# Reading a nanobody interface with a phage tail assembly chaperone

A phenylalanine sits in a loop between two helices of the target, with a threonine and a pair of lysines just after it. This loop and the nearby helices offer a nanobody a mixture of nonpolar side chains, charges and accessible backbone. The protein is annotated as phage tail assembly chaperone protein, E, or 41 or 14.

Target sequence: MLSRESILAADDLPREEVSIPEWNGTVFVQTMTGTERDRLEAAYNKEPGKDFRARMAVATVCDETGKRLFSEKDILPLGTKSAAALDRILEVAMRLSAFTKKDVDALEGNSNASPSEDSASSSH

Starting nanobody: QVQLQESGGGLVQPGGSLRLSCAASGFAFDISEMYWVRQAPGEGREWVSVIYFLEDRTYYADSVKGRFTIARDNVKNTLYLLMDSLKSDDTAVYYCAAAVLDPSLGRLDLHWGQGTQVTVSS

Computed backbone of the complex, before any changes:
């Protein structure tokens, strides 16, 4: 049985270290809090896609202890940085944030192909 | 509002080539996974190809690998499918599809174009 105290004390925000070759180092990407997700959603609904790479980085990029590196004031400066670097962060953030793609997974469900693999096409 | 509009289909002889285009608007094109899917008469939809936003990685169904090339132009928000060495089995309506972020539902929703007919016949 979960309690108020056990819920609020839970360490429920996993994070992953991500190599960013463009910046010659690593950062951590952590799942969003409910508040961070609400803020991201509001901005996206207002202007779909605008500054999205930077906004996701603000919501998720942290140090090894989970402390965020960026705040809202950093959206514009981050927007001047390498898109490839920000895309590495974005890919991890979307995966960890459990953005599900139920309809997309159903579409892809009969193909597990990688660029180098050729084993399952005829059965699907 | 998401919009996907395919063009470039037509009648072509076996061994021929076509280039399909999909004009996209109303979503963040350059961070969306983009797909080509086809449907032959009386058949279900068959996945053909996907292009991912990270490093523009591409994947193909075995039935088209080596013959088809997916590409995109993030400046023009346009997805392409270059089809070479066409066979009668490639006859289908070809649909552009996008996995578009819906942050309010925490998921990627699949949006479809109207399709363009490709007919491979001698």
């Amino acid at each position: 049985m979960l309690s108020r105290e056990s819920i609020l004390a839970a360490d429920d925000l996993p994070r992953e270290e991500v190599s960013i070759p463009e910046w010659n180092g690593t950062v951590f990407v952590q799942t969003m809090t409910g508040t961070e997700r609400d803020r991201l959603e509001a901005a996206y609904n207002k202007e779909p896609g605008k500054d999205f790479r930077a906004r996701m980085a603000v919501a998720t990029v942290c140090d090894e202890t989970g402390k965020r590196l960026f705040s809202e004031k950093d959206i514009l400066p981050l927007g001047t940085k390498s898109a490839a670097a920000l895309d590495r962060i974005l890919e991890v953030a979307m995966r960890l944030s459990a953005f599900t793609k139920k309809d997309v997974d159903a579409l892809e469900g009969n193909s597990n192909a990688s660029p180098s693999e050729d084993s399952a096409s005829s059965s699907h | 509002q998401v919009q996907l509009q395919e063009s470039g289909g037509g009648l072509v002889q076996p061994g021929g080539s076509l280039r399909l285009s999909c004009a996209a608007s109303g979503f963040a094109f350059d961070i969306s996974e983009m797909y080509w899917v086809r449907q032959a008469p009386g058949e279900g939809r068959e996945w053909v190809s996907v292009i991912y936003f990270l490093e523009d990685r591409t994947y193909y169904a075995d039935s088209v690998k080596g013959r088809f090339t997916i590409a995109r132009d993030n400046v023009k928000n346009t997805l392409y499918l270059l089809m070479d060495s066409l066979k009668s089995d490639d006859t289908a309506v070809y649909y552009c599809a996008a996995a578009v972020l819906d942050p309010s539902l925490g998921r990627l929703d699949l949006h479809w174009g109207q399709g363009t007919q490709v007919t491979v016949s001698s």

All structures and outcomes here are computed rather than measured, with each effect judged by comparing predicted interfaces. Residues are numbered sequentially along each chain, not by an antibody scheme. Each mutant is built on and compared with the baseline, the best design so far.

## 1. D30E

Binder Asp30, in CDR1, forms a salt bridge with target Arg53. What happens when D30E lengthens the acid?

The mutant is predicted to bind worse and is set aside. The charge is unchanged, yet the nanobody can no longer be placed reliably. The extra length may fit poorly, but there are no dependable contacts to confirm this.

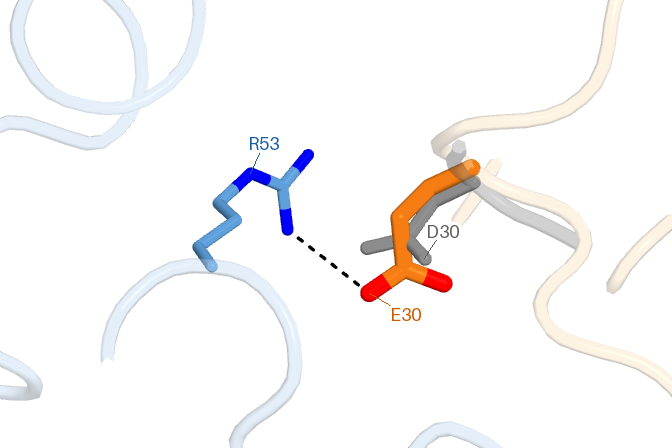
D30E beside target Arg53, with the old side chain in gray, the new one in orange and the target's residues in blue. The close-ups each come from a single predicted structure, whose polar contacts are dashed; the text goes by what most predictions agree on, which may be fewer bonds.

## 2. Y59N

What does Y59N do by exchanging a CDR2 ring for a small amide?

It ranks about the same, and the baseline stands. Binder Tyr59 rests against target Pro115, whereas asparagine finds no lasting partner and the binder shifts. The proline contact probably contributes little.

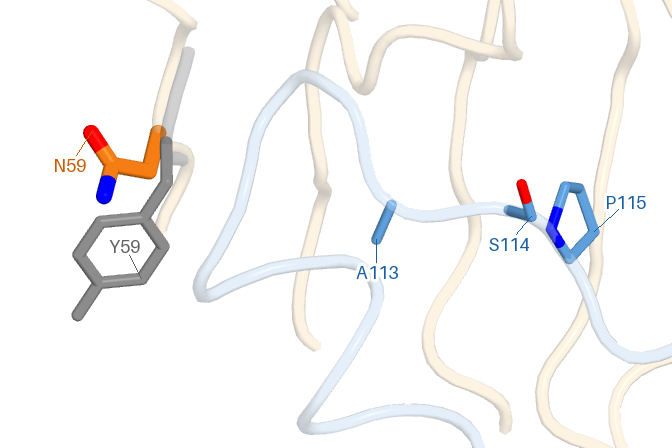
Y59N with target Ala113, Ser114 and Pro115.

## 3. G106D

In CDR3, binder Gly106 hydrogen-bonds to target Thr100, backbone to backbone. How does an acidic side chain fare here?

G106D ranks lower, so glycine stays. No trustworthy arrangement of the complex emerges. One possibility is that a short carboxylate is costly to bury near target Phe99, the loop phenylalanine.

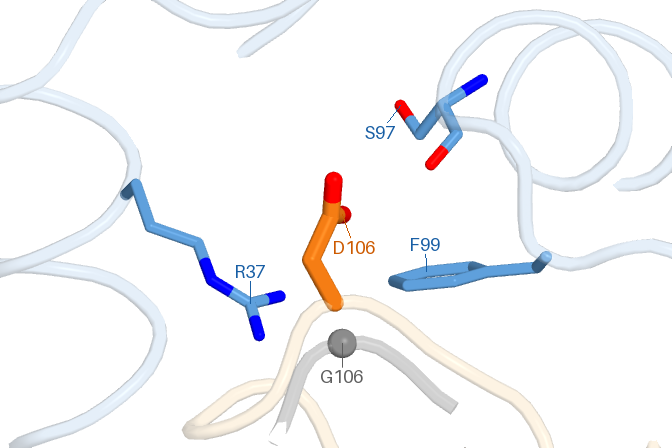
G106D with target Arg37, Ser97 and Phe99.

## 4. G106W

What if the same position takes tryptophan?

With G106W the modelled interaction gets stronger, and this mutant becomes the baseline. The backbone bond to target Thr100 survives. Trp106 also lies against target Met32, Arg37, Glu41, Ser97 and Phe99, and hydrogen-bonds to the backbone of Ser97. An indole combines a broad nonpolar face with a hydrogen-bond donor, which seems to suit the space glycine leaves empty.

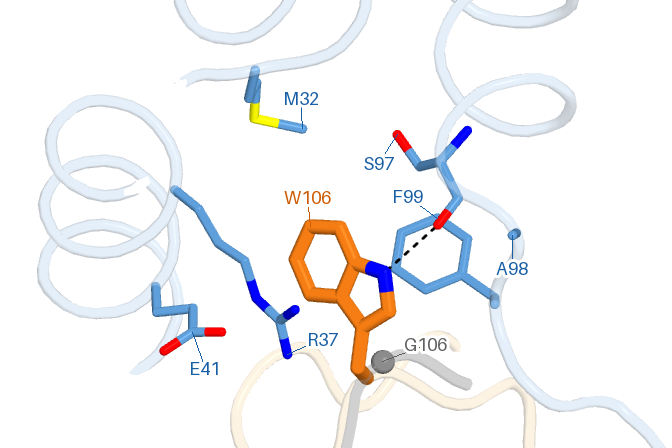
G106W with target Met32, Arg37, Glu41, Ser97, Ala98 and Phe99.

## 5. F53Y/W106F

How does the design respond when aromatic residues in CDR2 and CDR3 are swapped for other aromatics?

F53Y/W106F is predicted to bind far worse, and neither replacement is kept. In the baseline, binder Phe53 contacts target Asp87, Leu90, Glu91 and Met94; the mutant's placement is too uncertain to read. Tyrosine may push a hydroxyl into that partly nonpolar patch, while phenylalanine at 106 lacks the indole's size and donor. Either or both could be responsible.

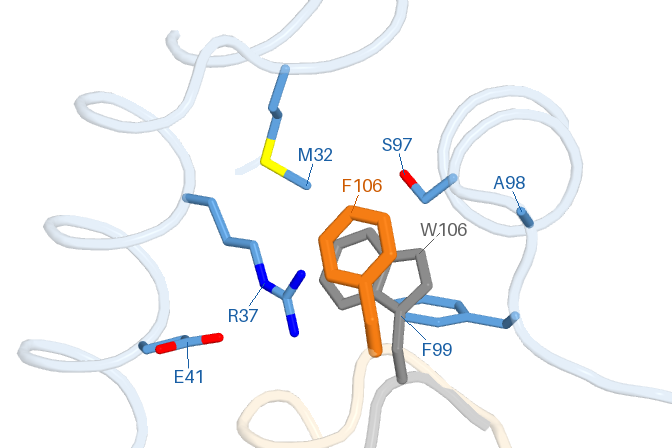
W106F with target Met32, Arg37, Glu41, Ser97, Ala98 and Phe99.

## 6. L108Y

Binder Leu108, in CDR3, touches target Lys101 and pairs its backbone with that of Thr100. What follows from making it tyrosine?

L108Y ranks far lower and is dropped. With no credible bound structure, the cause is open. The ring may be awkward in this baseline, or its hydroxyl may be buried without a partner.

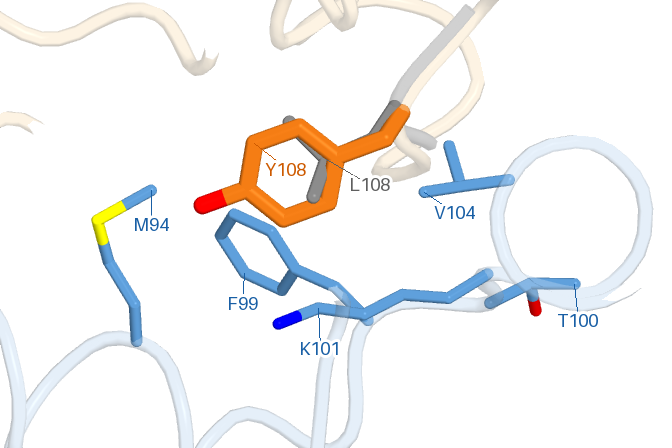
L108Y with target Met94, Phe99, Thr100, Lys101 and Val104.

## 7. P103I

What is the effect of trading the CDR3 proline for isoleucine?

P103I is predicted to bind better and joins G106W in the baseline. Ile103 keeps proline's contacts with target Glu41 and Tyr44 and also reaches Leu40. The binder moves, and its Leu101 regains a contact with target Tyr44 seen in the starting design. The branched side chain may cover this helix face more fully, and removing proline's backbone constraint may help the loop settle.

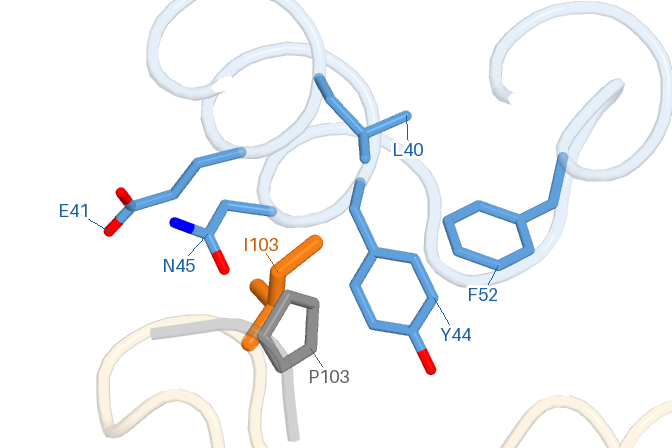
P103I with target Leu40, Glu41, Tyr44, Asn45 and Phe52.

## 8. D56H

Binder Asp56, in CDR2, has no persistent contact with the target. How does histidine compare?

D56H weakens the modelled interaction, so aspartate remains. Histidine finds no stable partner either, although the binder changes position. The contacts do not explain this result.

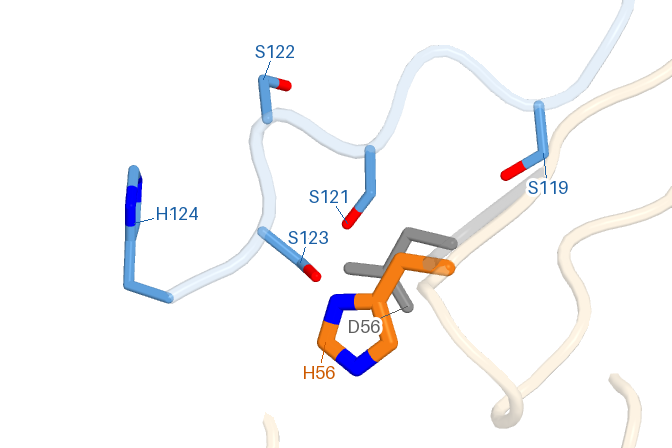
D56H with target Ser119, Ser121, Ser122, Ser123 and His124.

## 9. S104H/W106Q

What comes of placing histidine and glutamine, both versatile hydrogen-bond partners, in CDR3?

S104H/W106Q ranks lower and is not carried forward. Binder Ser104 only grazes target Asn45, while His104 makes a backbone hydrogen bond with target Arg37. Gln106 also bonds to Arg37 and retains most of tryptophan's contacts, but loses target Met32. As the binder shifts, its Phe53 leaves target Met94. The added polar bonds may not repay the lost nonpolar packing, though the replacements cannot be judged separately.

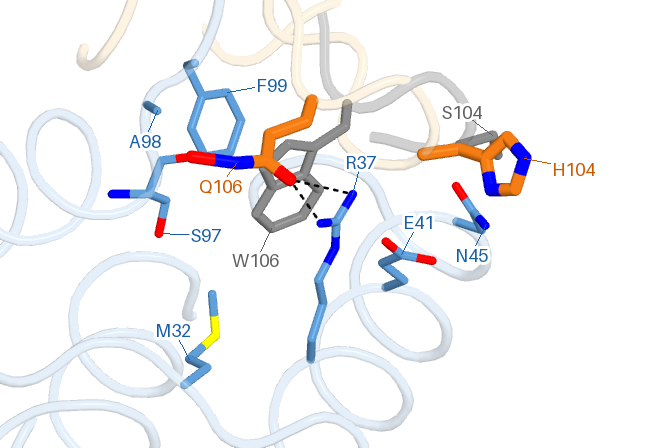
S104H/W106Q with target Met32, Arg37, Glu41, Asn45, Ser97 and Phe99.

## 10. F53M

How does flexible methionine compare with phenylalanine at binder position 53?

F53M is predicted to bind worse, leaving the baseline unchanged. The ring spans target Asp87, Leu90, Glu91 and Met94, but in the repositioned mutant, methionine reaches only Leu90. This helix appears to favor a broad, flat surface over hydrophobicity alone.

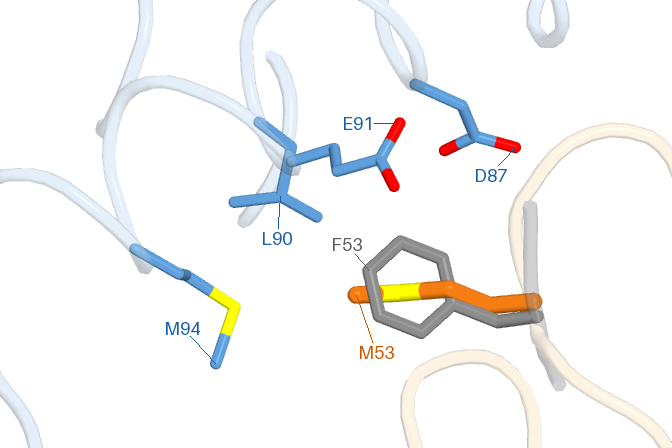
F53M with target Asp87, Leu90, Glu91 and Met94.

## 11. I31D

What happens when I31D introduces another negative charge into CDR1?

The modelled interaction gets far weaker, and isoleucine is retained. Binder Ile31 nestles against target Phe52 and Leu90, while the aspartate mutant has no well-defined placement. A likely reason is that these nonpolar neighbors cannot compensate a carboxylate for the water it sheds.

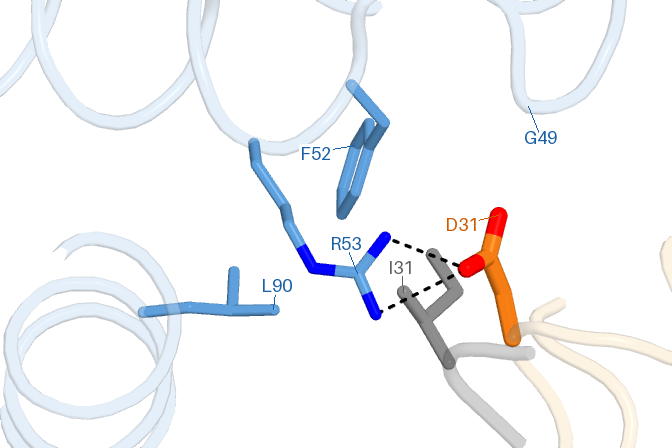
I31D with target Gly49, Phe52, Arg53 and Leu90.

## 12. Y52H

Binder Tyr52, in CDR2, hydrogen-bonds to target Glu108. How does another polar ring perform?

Y52H ranks lower, so tyrosine stays. The binder shifts, and His52 holds no consistent contact with the target. Histidine can donate a hydrogen bond, but it is probably too short to reach the glutamate.

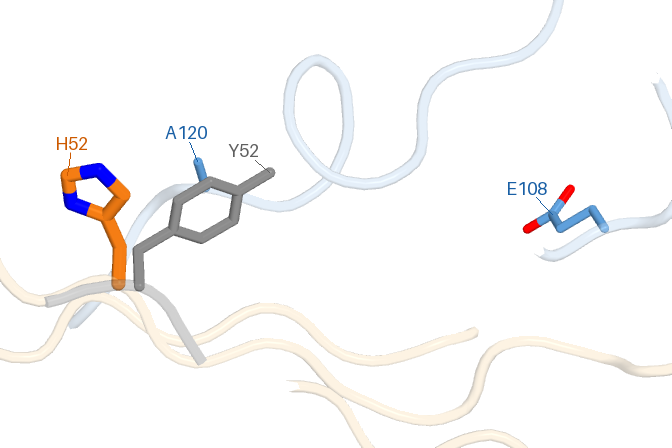
Y52H with target Glu108 and Ala120.

## 13. W106A

What does trimming binder Trp106 to alanine do?

W106A is predicted to bind worse and is discarded. Ala106 touches only target Phe99, and the hydrogen bonds to Ser97 and Thr100 disappear. In the shifted complex, binder Tyr35 loses target Glu108, and binder Arg107 loses target Thr100.

There are gains too: binder Glu33 forms a salt bridge with target Lys101, and binder Ile103 picks up target Phe52 and a backbone hydrogen bond with Arg37. These apparently fall short of what the indole supplies.

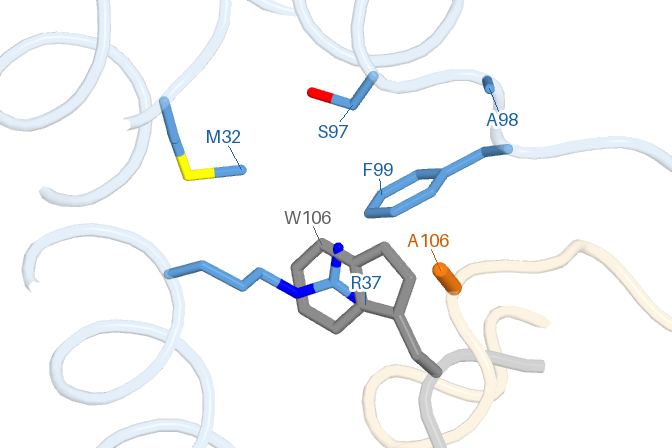
W106A with target Met32, Arg37, Ser97, Ala98 and Phe99.

## 14. D56G/W106G

What results from glycine at both binder positions 56 and 106?

With D56G/W106G the modelled interaction gets weaker, and the baseline holds. Position 56 still has no regular partner, and Gly106 keeps only the backbone bond to target Thr100. Binder Ile103 gains a backbone hydrogen bond with target Arg37, and binder Trp112 meets target Leu107. However, binder Phe53 loses target Met94, and binder Asp109 approaches the like-charged target Asp103. Losing the indole is a plausible cause, given mutant 4, but D56G may contribute.

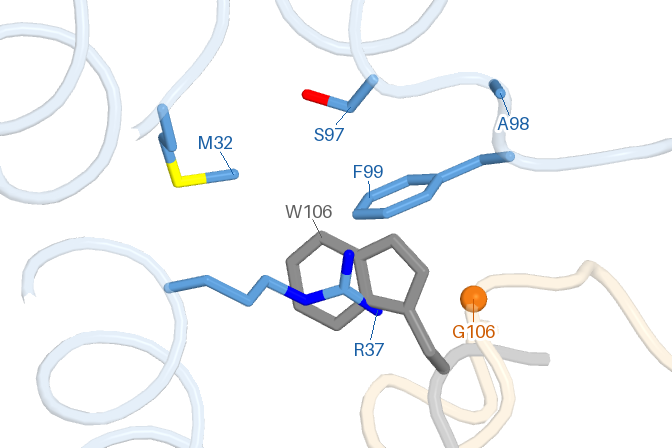
W106G with target Met32, Arg37, Ser97, Ala98 and Phe99.

## 15. E33D/L108F

How does a shorter acid in CDR1 fare together with phenylalanine at CDR3 position 108?

E33D/L108F is predicted to bind far better and becomes the baseline. Binder Glu33 has no stable contact beforehand, and Asp33 only brushes target Lys101. Phe108 gives up leucine's contact with Lys101 to lie against target Met94 and Phe99, keeping the backbone bond to Thr100 and adding another to Lys102.

The binder also resettles. Its Ile31 moves from target Leu90 to Tyr44, and its Leu54 reaches Leu90. Binder Phe53 leaves target Asp87 and gains a backbone hydrogen bond with Arg53, whose salt bridge to binder Asp30 is lost.

The contacts point toward Phe108, but neither replacement is tested alone. The contrast with L108Y suggests that the hydroxyl is unwelcome, although the rest of the binder differs too.

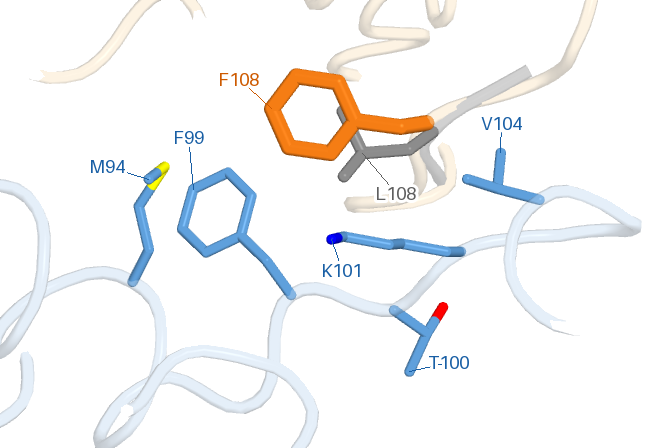
L108F with target Met94, Phe99, Thr100, Lys101 and Val104.

## What the target favors

The best design overall is E33D/P103I/G106W/L108F. It ranks far higher than the start, and its interface is predicted with confidence.

Final sequence: QVQLQESGGGLVQPGGSLRLSCAASGFAFDISDMYWVRQAPGEGREWVSVIYFLEDRTYYADSVKGRFTIARDNVKNTLYLLMDSLKSDDTAVYYCAAAVLDISLWRFDLHWGQGTQVTVSS

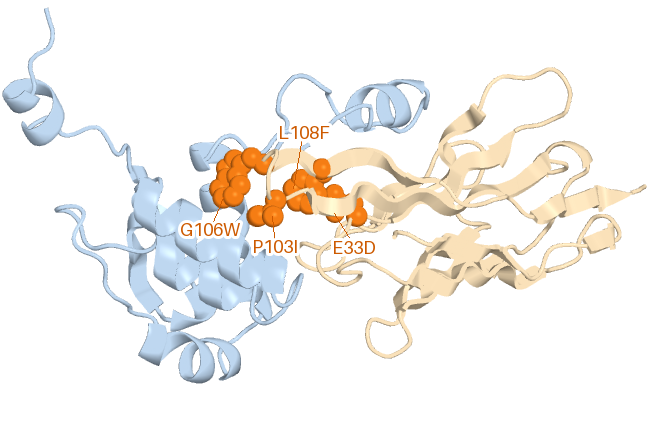
The whole final complex, with the target in pale blue, the binder in pale orange and the side chains that differ from the start as orange spheres.

The predictions favor a CDR3 that pairs its backbone with target Thr100 and Lys102 while surrounding target Phe99 with large nonpolar side chains. Binder Trp106 is the best-supported choice, joined by Leu101 and by Phe108, which is tested only alongside Asp33. Branched Ile103 suits the helix carrying target Tyr44.

Elsewhere on the binder, they favor nonpolar Ile31 against target Phe52, a flat Phe53 over target Leu90 and Met94, and the long donor Tyr52 reaching target Glu108. Binder Tyr35, Val37, Trp47, Leu110 and Trp112 surround target Leu107, though no mutant probes them.

The predictions argue against aspartate at binder positions 31 and 106, smaller side chains at 52, 53 and 106, and tyrosine at 108. They also favor keeping Asp30 and Asp56 over the replacements tried, even though neither holds a steady contact in the final complex.